The target is a SLAP domain-containing protein from Bacillaceae.

Target sequence: MQNLTFESAWSKTISNKDRKQIERAFSDAVFDTVNSIYLSPLWQAINHKNHLLITVLIHNTTQQDLSFHNTKMRYIEGNQIVAEHSFTIPSLVIEPQTSMPWTFIFPVDSMRIRAALKNGKLEIVDSE

Starting nanobody (VHH) binder, numbered sequentially along the chain: QVQLVETGGGLVQAGGSLRLSCAASGNISDFFSLGWYRQAPGKQRELVAAIIQGDFTDYADSVQGRFTISRDNAKNAVYLQMNSLTPEDTAVYFCNAGRRFSRSGDIEPDYWGQGTQVTVSS

The two are predicted to dock like this:
Amino acid sequence: MQNLTFESAWSKTISNKDRKQIERAFSDAVFDTVNSIYLSPLWQAINHKNHLLITVLIHNTTQQDLSFHNTKMRYIEGNQIVAEHSFTIPSLVIEPQTSMPWTFIFPVDSMRIRAALKNGKLEIVDSE
Amino acid sequence: QVQLVETGGGLVQAGGSLRLSCAASGNISDFFSLGWYRQAPGKQRELVAAIIQGDFTDYADSVQGRFTISRDNAKNAVYLQMNSLTPEDTAVYFCNAGRRFSRSGDIEPDYWGQGTQVTVSS
């Protein structure tokens, strides 16, 4: 049984409209196999300092806590890597069988090409 | 209603360090943004440092590498470590917090402390 949770600041600050969009994404999610990590896209933006903000619903379908320690992630549009960055987020721990929304903020120097903010996806890069 | 109280300001020689503290009456984990602004005489209030979504830190270009923002959820406090201070850092420093979620990560402070004076002598 997968559960939807919100980090405290998210829970206290998001609009009803944004909350409903996240809840719908949660209810619509389909997993081909269990015991994996899935990222459902929610929205994206560029802030006034040109950081790329990629918001996803993170699905931990595994039996272990998910944390982010030097975790390489890529934002891809149409088979092109737009940005790549390693994230360490000490405050973010996602319990087993839990989905949680989160925004990954890519610094300007992690951008390889100009983002179109269209049909992008975020993925975790397996360590090589 | 959230109250924010700054401490740690004072007079310091150029090249020195200060640590500002901000105690909050509300739970700091509930805010989208936590930050420090400053205002020098005759100038507009400007962002110094912010924490967004609890972990992303953002700094003014003029303080990057010299100042560090941090928080301690157990003590319900926000800090600003200021190193390699110069007279241009002289200002009143204000702690602030914002509750508005923003898809673009823009900072919109809702609550402000009274400010603490930092004076850097040459």

All structures here are computed models, and the effects on binding are estimates drawn from them that no experiment has tested.

Following Asp55→Arg and Phe101→Trp, the binder is predicted to bind the target much more weakly than the starting design. Before these changes, its Asp55 in CDR2 rests against target Ile89 and hydrogen-bonds to Ser91, while its Phe101 in CDR3 lies against target Trp10, Thr13, Ile14 and Trp43. The variant cannot be placed on the target reliably, so its contacts are unknown. The charge reversal, the bulkier ring or both could be responsible, and the starting design is kept.

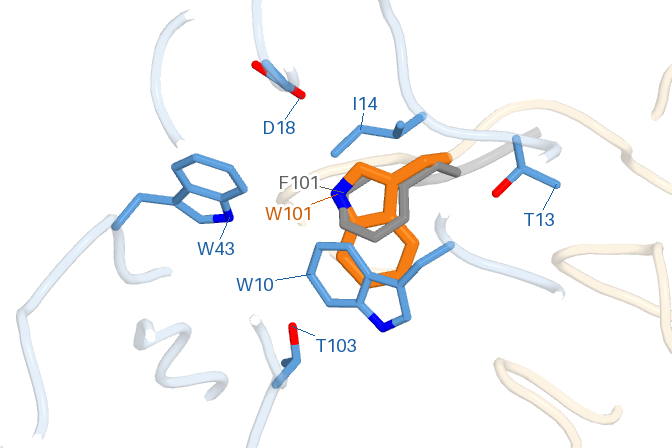
Phe101→Trp near target Trp10, Thr13, Ile14 and Trp43, with the old side chain in gray, the new one in orange and target residues in blue. Throughout, dashed lines are the polar contacts of just the one model drawn; the discussion ignores those that don't recur across predictions.

The Phe31→Tyr variant is built from the starting design, and toward the target it is predicted to be neither stronger nor weaker. Either ring at this CDR1 position only grazes target Ala9, so the added hydroxyl appears to have little to work with. Elsewhere, binder Ile52 gains contact with target Ile105 and binder Phe56 with target Pro107, without a clear benefit. The change is not retained.

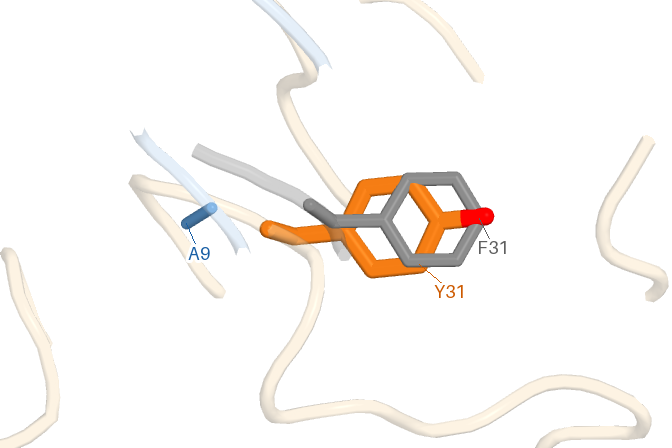
Phe31→Tyr beside target Ala9.

The predicted effect of Gly105→Met is to strengthen the interaction with the target. The glycine in CDR3 hardly reaches target Leu53, whereas methionine packs against both Leu53 and Thr103 on the target's strands. A flexible, nonpolar side chain plausibly covers surface that glycine leaves open. Binder Gln53 also comes to rest on target Thr103, while binder Asp55 loses its contact with target Ile89 and binder Asp106 its hydrogen bond to target His48. This variant becomes the best design so far.

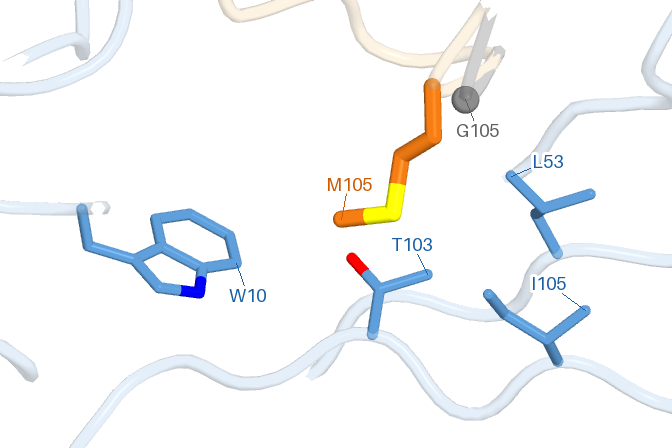
Gly105→Met with target Trp10, Leu53, Thr103 and Ile105.

For the binder carrying Met105→Lys, the modeled association with the target is strongly disfavored relative to the best design so far. The packing against target Leu53 and Thr103 disappears, and lysine finds no lasting contact in its place. The two side chains are similar in length, which suggests that the site needs nonpolar character and accommodates a charged tip poorly. Binder Asp106 regains its hydrogen bond to target His48, but binder Asp55 loses one to the backbone of target Ser91. Met105 stays.

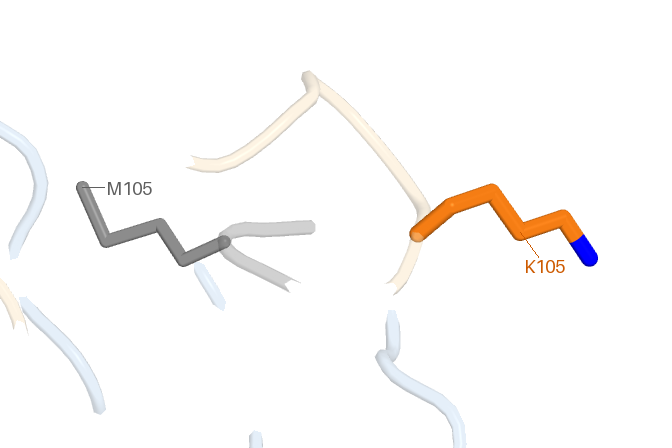
Met105→Lys, with the old binder laid onto the new pose and no target residue close enough to draw.

If Arg103→Ser is introduced into the binder, binding to the target is expected to weaken sharply. This CDR3 arginine forms a salt bridge with target Asp18, hydrogen-bonds to Gln21 and lies against Trp43. Serine is uncharged and probably too short to fill any of these roles, although the variant yields no dependable binding arrangement in which to check. Arg103 is kept.

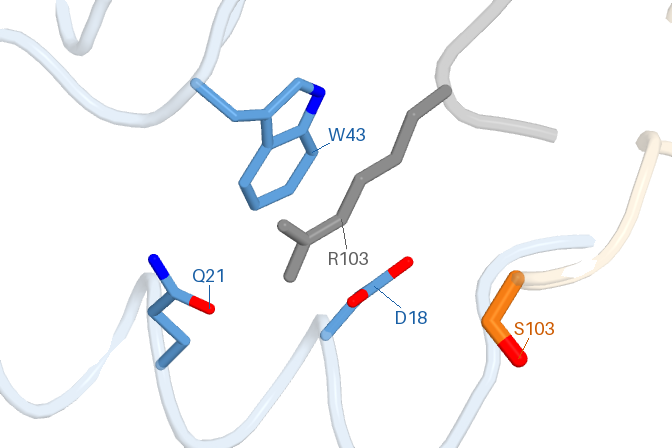
Arg103→Ser, laid onto the earlier design's pose, with target Asp18, Gln21 and Trp43.

Following Ser104→Arg, the binder is predicted to bind about as strongly as the best design so far. The serine in CDR3 sits at the fringe of target Ala45, Ile46, Asn47 and Leu53. The longer arginine hydrogen-bonds to the backbone of Ile46 and packs against Asn47. These new contacts bring no evident gain, perhaps because ordering a flexible, well-hydrated side chain costs about as much as they return. The change is not carried forward from this variant.

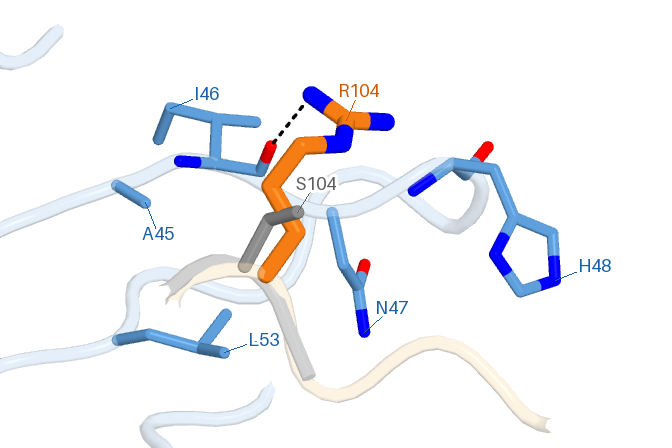
Ser104→Arg with target Ala45, Ile46, Asn47, His48 and Leu53.

The variant with Asp30→Gln and Phe101→His is built from the best design so far and is predicted to be the weaker binder. Binder Asp30, in CDR1, hydrogen-bonds to target Ser8 and both packs against and forms a salt bridge with target Lys12. Neutral glutamine only brushes target Ala9, Lys12 and Thr13. At binder position 101, the more polar histidine keeps contact with target Trp10 and Thr13 but gives up Ile14 and Trp43. Binder Asp55 returns to target Ile89. Either change could account for the decline, and neither is retained.

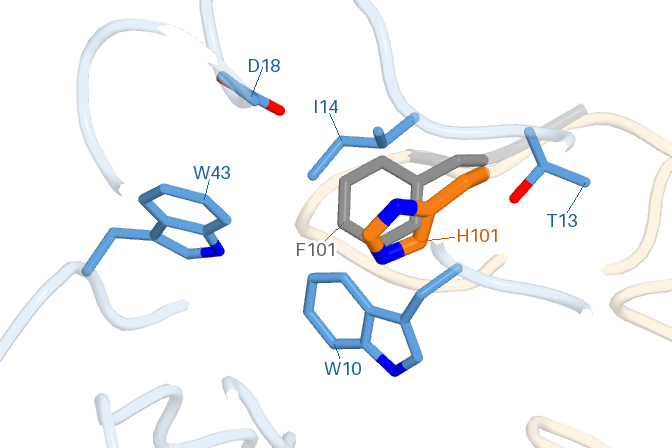
Phe101→His with target Trp10, Thr13, Ile14, Asp18 and Trp43.

In the model, Thr57→Lys leaves the interaction with the target essentially alone. Neither side chain at this CDR2 position makes a persistent contact with the target, which probably explains why the added charge is tolerated. Binder Asp55 again picks up target Ile89, to no clear effect. The best design so far keeps Thr57.

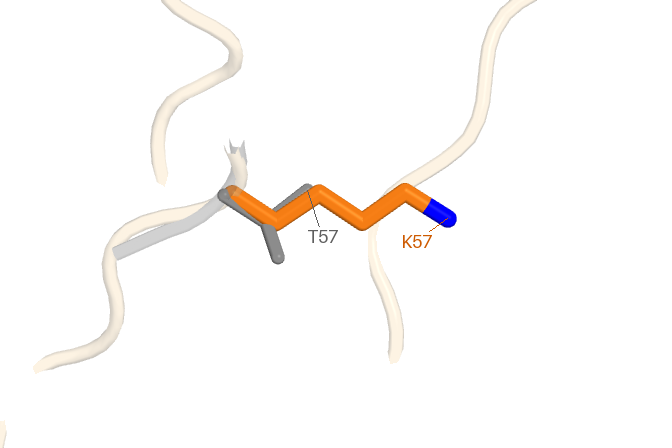
Thr57→Lys, with no target residue close enough to draw.

For the binder carrying Arg103→Gly, the predicted association is heavily disfavored relative to the best design so far. Glycine has no side chain to offer target Asp18, Gln21 or Trp43, and it may also loosen CDR3. As with serine, the binder's position on the target becomes uncertain. The two results together point to the arginine as an anchor, and it remains in place.

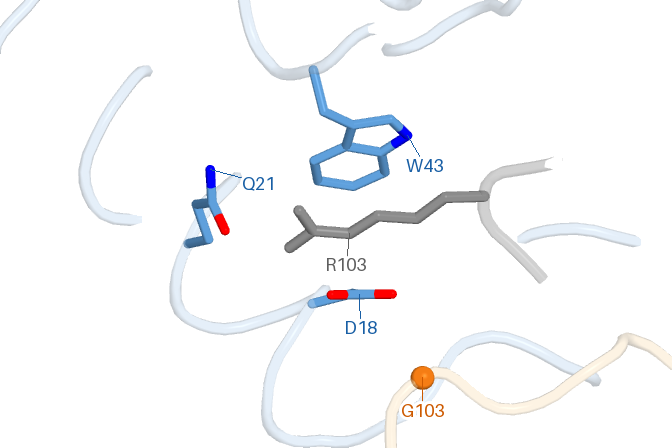
Arg103→Gly, laid onto the earlier design's pose, with target Asp18, Gln21 and Trp43.

If Phe101→Leu is introduced, binding to the target is expected to improve. Leucine preserves the packing against target Trp10 and Thr13 and lets go of Ile14 and Trp43, while a hydrogen bond forms between its backbone and that of Thr13. The smaller nonpolar side chain may let the loop settle against the target's helix. Histidine loses the same two contacts in the earlier double variant, so that loss alone is unlikely to explain the decline seen there. The variant carrying Leu101 and Met105 becomes the best design so far.

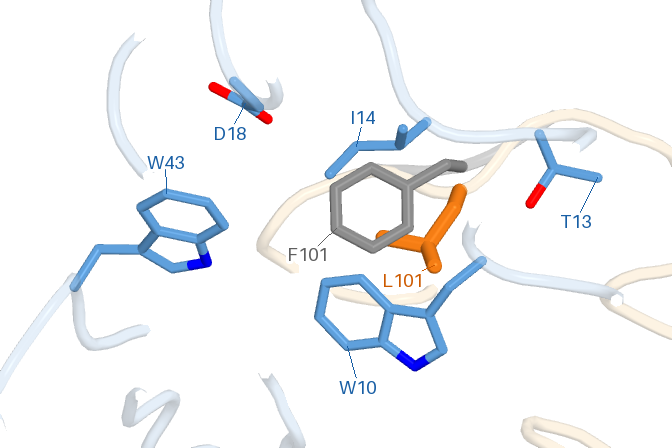
Phe101→Leu with target Trp10, Thr13, Ile14, Asp18 and Trp43.

Following Phe31→Gly and Arg100→Ser, the binder is predicted to bind far more weakly than the best design so far. Its Phe31 in CDR1 makes only marginal contact with target Ala9, as does its Arg100 in CDR3 with target Thr13, yet the variant has no reliable placement on the target. Such slight contacts do not explain the result. One or both residues may help hold the loops in shape, and both are kept.

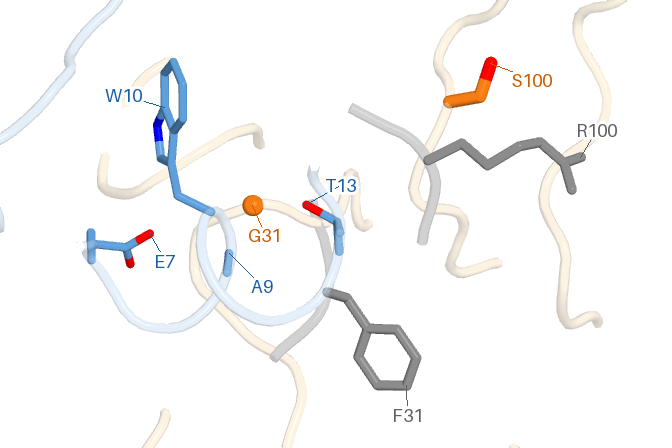
Phe31→Gly and Arg100→Ser, laid onto the earlier design's pose, with target Glu7, Ala9, Trp10 and Thr13.

The variant with Arg100→Leu and Leu101→Asp is built from the best design so far and is computed to be much the weaker binder. Binder position 100 loses its faint contact with target Thr13. At position 101, the packing on target Trp10 and Thr13 and the backbone hydrogen bond vanish, and a negative charge now sits near target Asp18. Binder Arg99 gains contact with target Thr13, and binder Ser102 forms hydrogen bonds to target Asp18 and Trp43, but these do not compensate. Charge repulsion and lost packing are plausible causes, though the effect of replacing Arg100 cannot be separated from them. Both changes are discarded.

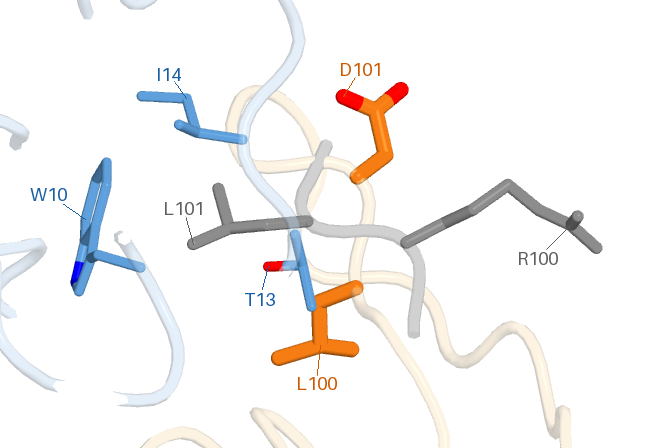
Arg100→Leu and Leu101→Asp with target Trp10, Thr13 and Ile14.

The predicted effect of Arg103→Leu is to weaken the interaction greatly. Leucine packs against target Trp10, Asp18 and Trp43, and backbone hydrogen bonds link it to the latter two, but the salt bridge to Asp18 and the hydrogen bond to Gln21 are gone. The surrounding interface shifts as well. Binder Arg99 and Arg100 gain contacts, while binder Ser29, Phe32 and Asp58 lose their backbone hydrogen bond with target Ala9, packing on Thr13 and packing on Lys49, respectively. Taken with the serine and glycine variants, this suggests that bulk cannot substitute for arginine's charged, hydrogen-bonding tip. Arg103 stays.

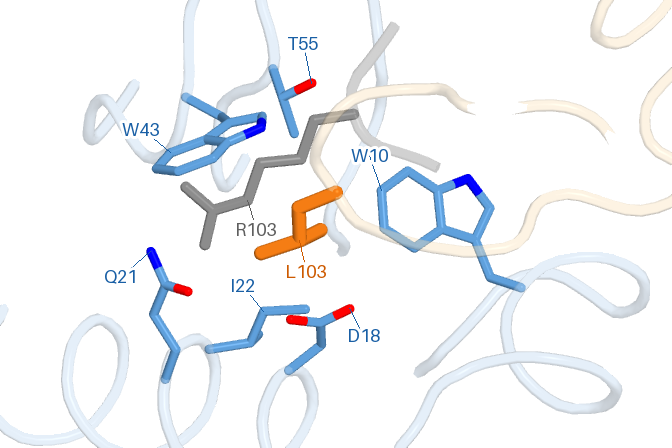
Arg103→Leu with target Trp10, Asp18, Gln21 and Trp43.

For the binder carrying Asp30→Arg, the modeled association is disfavored relative to the best design so far. Arginine still lies against target Lys12, but it loses the salt bridge with that residue and the hydrogen bond to target Ser8. The neighboring backbone hydrogen bond between binder Ser29 and target Ala9 also breaks. An acidic side chain seems to suit this spot beside a lysine, a reading consistent with the earlier variant containing Gln30. Asp30 is kept.

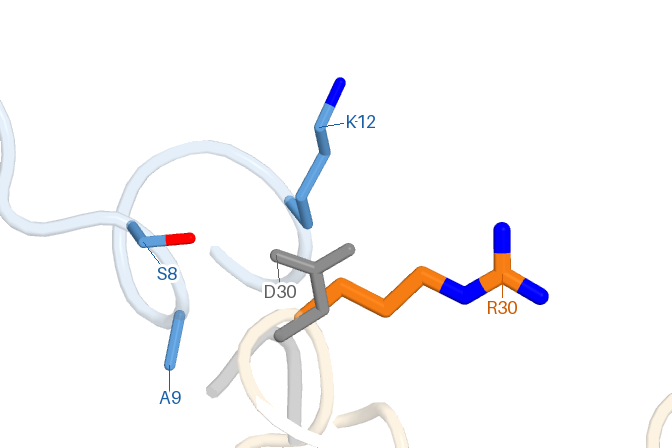
Asp30→Arg with target Ser8, Ala9 and Lys12.

If Arg99→Ile and Ser104→Arg are introduced together, binding is expected to improve over the best design so far. At binder position 99 in CDR3, isoleucine only skims target Thr13, just as arginine does. Binder Arg104 replaces the serine's glancing contacts with a hydrogen bond to the backbone of target Ile46. That bond also forms when Ser104→Arg is tested alone, in a design still carrying Phe101, and brings no clear gain there. The contacts therefore do not settle whether the improvement comes from Ile99, from Arg104 in its new setting or from the pair. Both changes are retained.

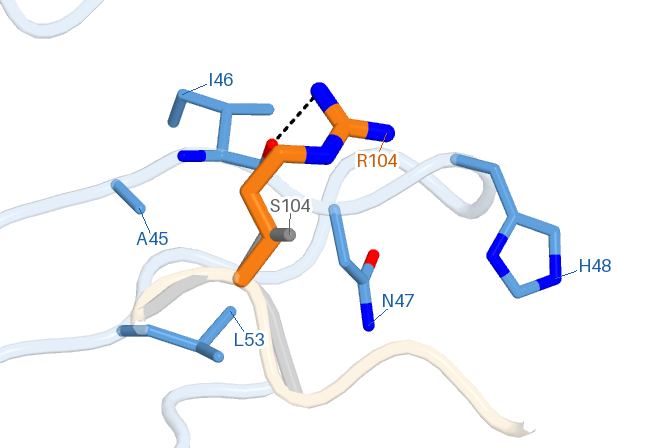
Ser104→Arg with target Ala45, Ile46, Asn47, His48 and Leu53.

This variant is the best design overall. It differs from the start by Arg99→Ile, Phe101→Leu, Ser104→Arg and Gly105→Met, all in CDR3. It is predicted to bind far more strongly than the starting design, and its interface is modeled with confidence.

Final binder sequence: QVQLVETGGGLVQAGGSLRLSCAASGNISDFFSLGWYRQAPGKQRELVAAIIQGDFTDYADSVQGRFTISRDNAKNAVYLQMNSLTPEDTAVYFCNAGIRLSRRMDIEPDYWGQGTQVTVSS

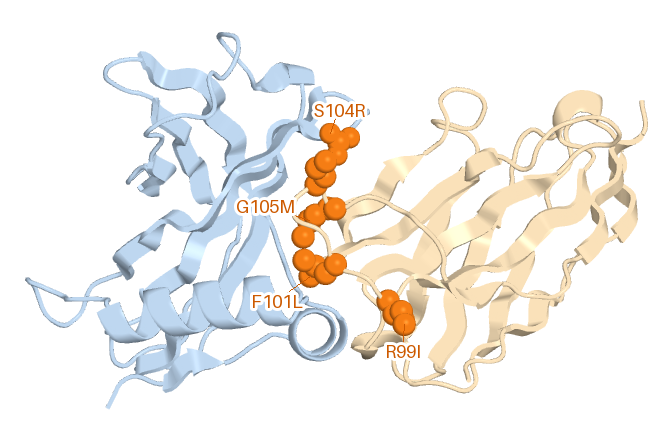
The whole final complex, with the target in pale blue, the binder in pale orange and the side chains that differ from the start as orange spheres.

Against this target, the predictions favor a CDR3 with arginine at position 103, reaching target Asp18, Gln21 and Trp43, and nonpolar side chains nearby: leucine at 101 against target Trp10 and Thr13, and methionine at 105 against target Leu53 and Thr103. Binder Ile99 and Arg104 are favored as a pair. In CDR1, the models prefer aspartate at 30, facing target Ser8 and Lys12, with binder Ser29 and Phe32 holding the same helix. CDR2 completes the modeled interface, with Gln53 on target Trp10, Trp102 and Thr103, Phe56 on target His51 and Ile105, and Asp58 and Tyr59 on target Lys49, although these binder residues are never varied.

The predictions argue against a small or purely nonpolar residue at binder position 103 and against a positive charge at 30 or 105. Tryptophan, histidine or aspartate at 101, arginine at 55, glycine at 31 and replacements of Arg100 also call for caution, although each appears only in a double variant predicted to bind more weakly.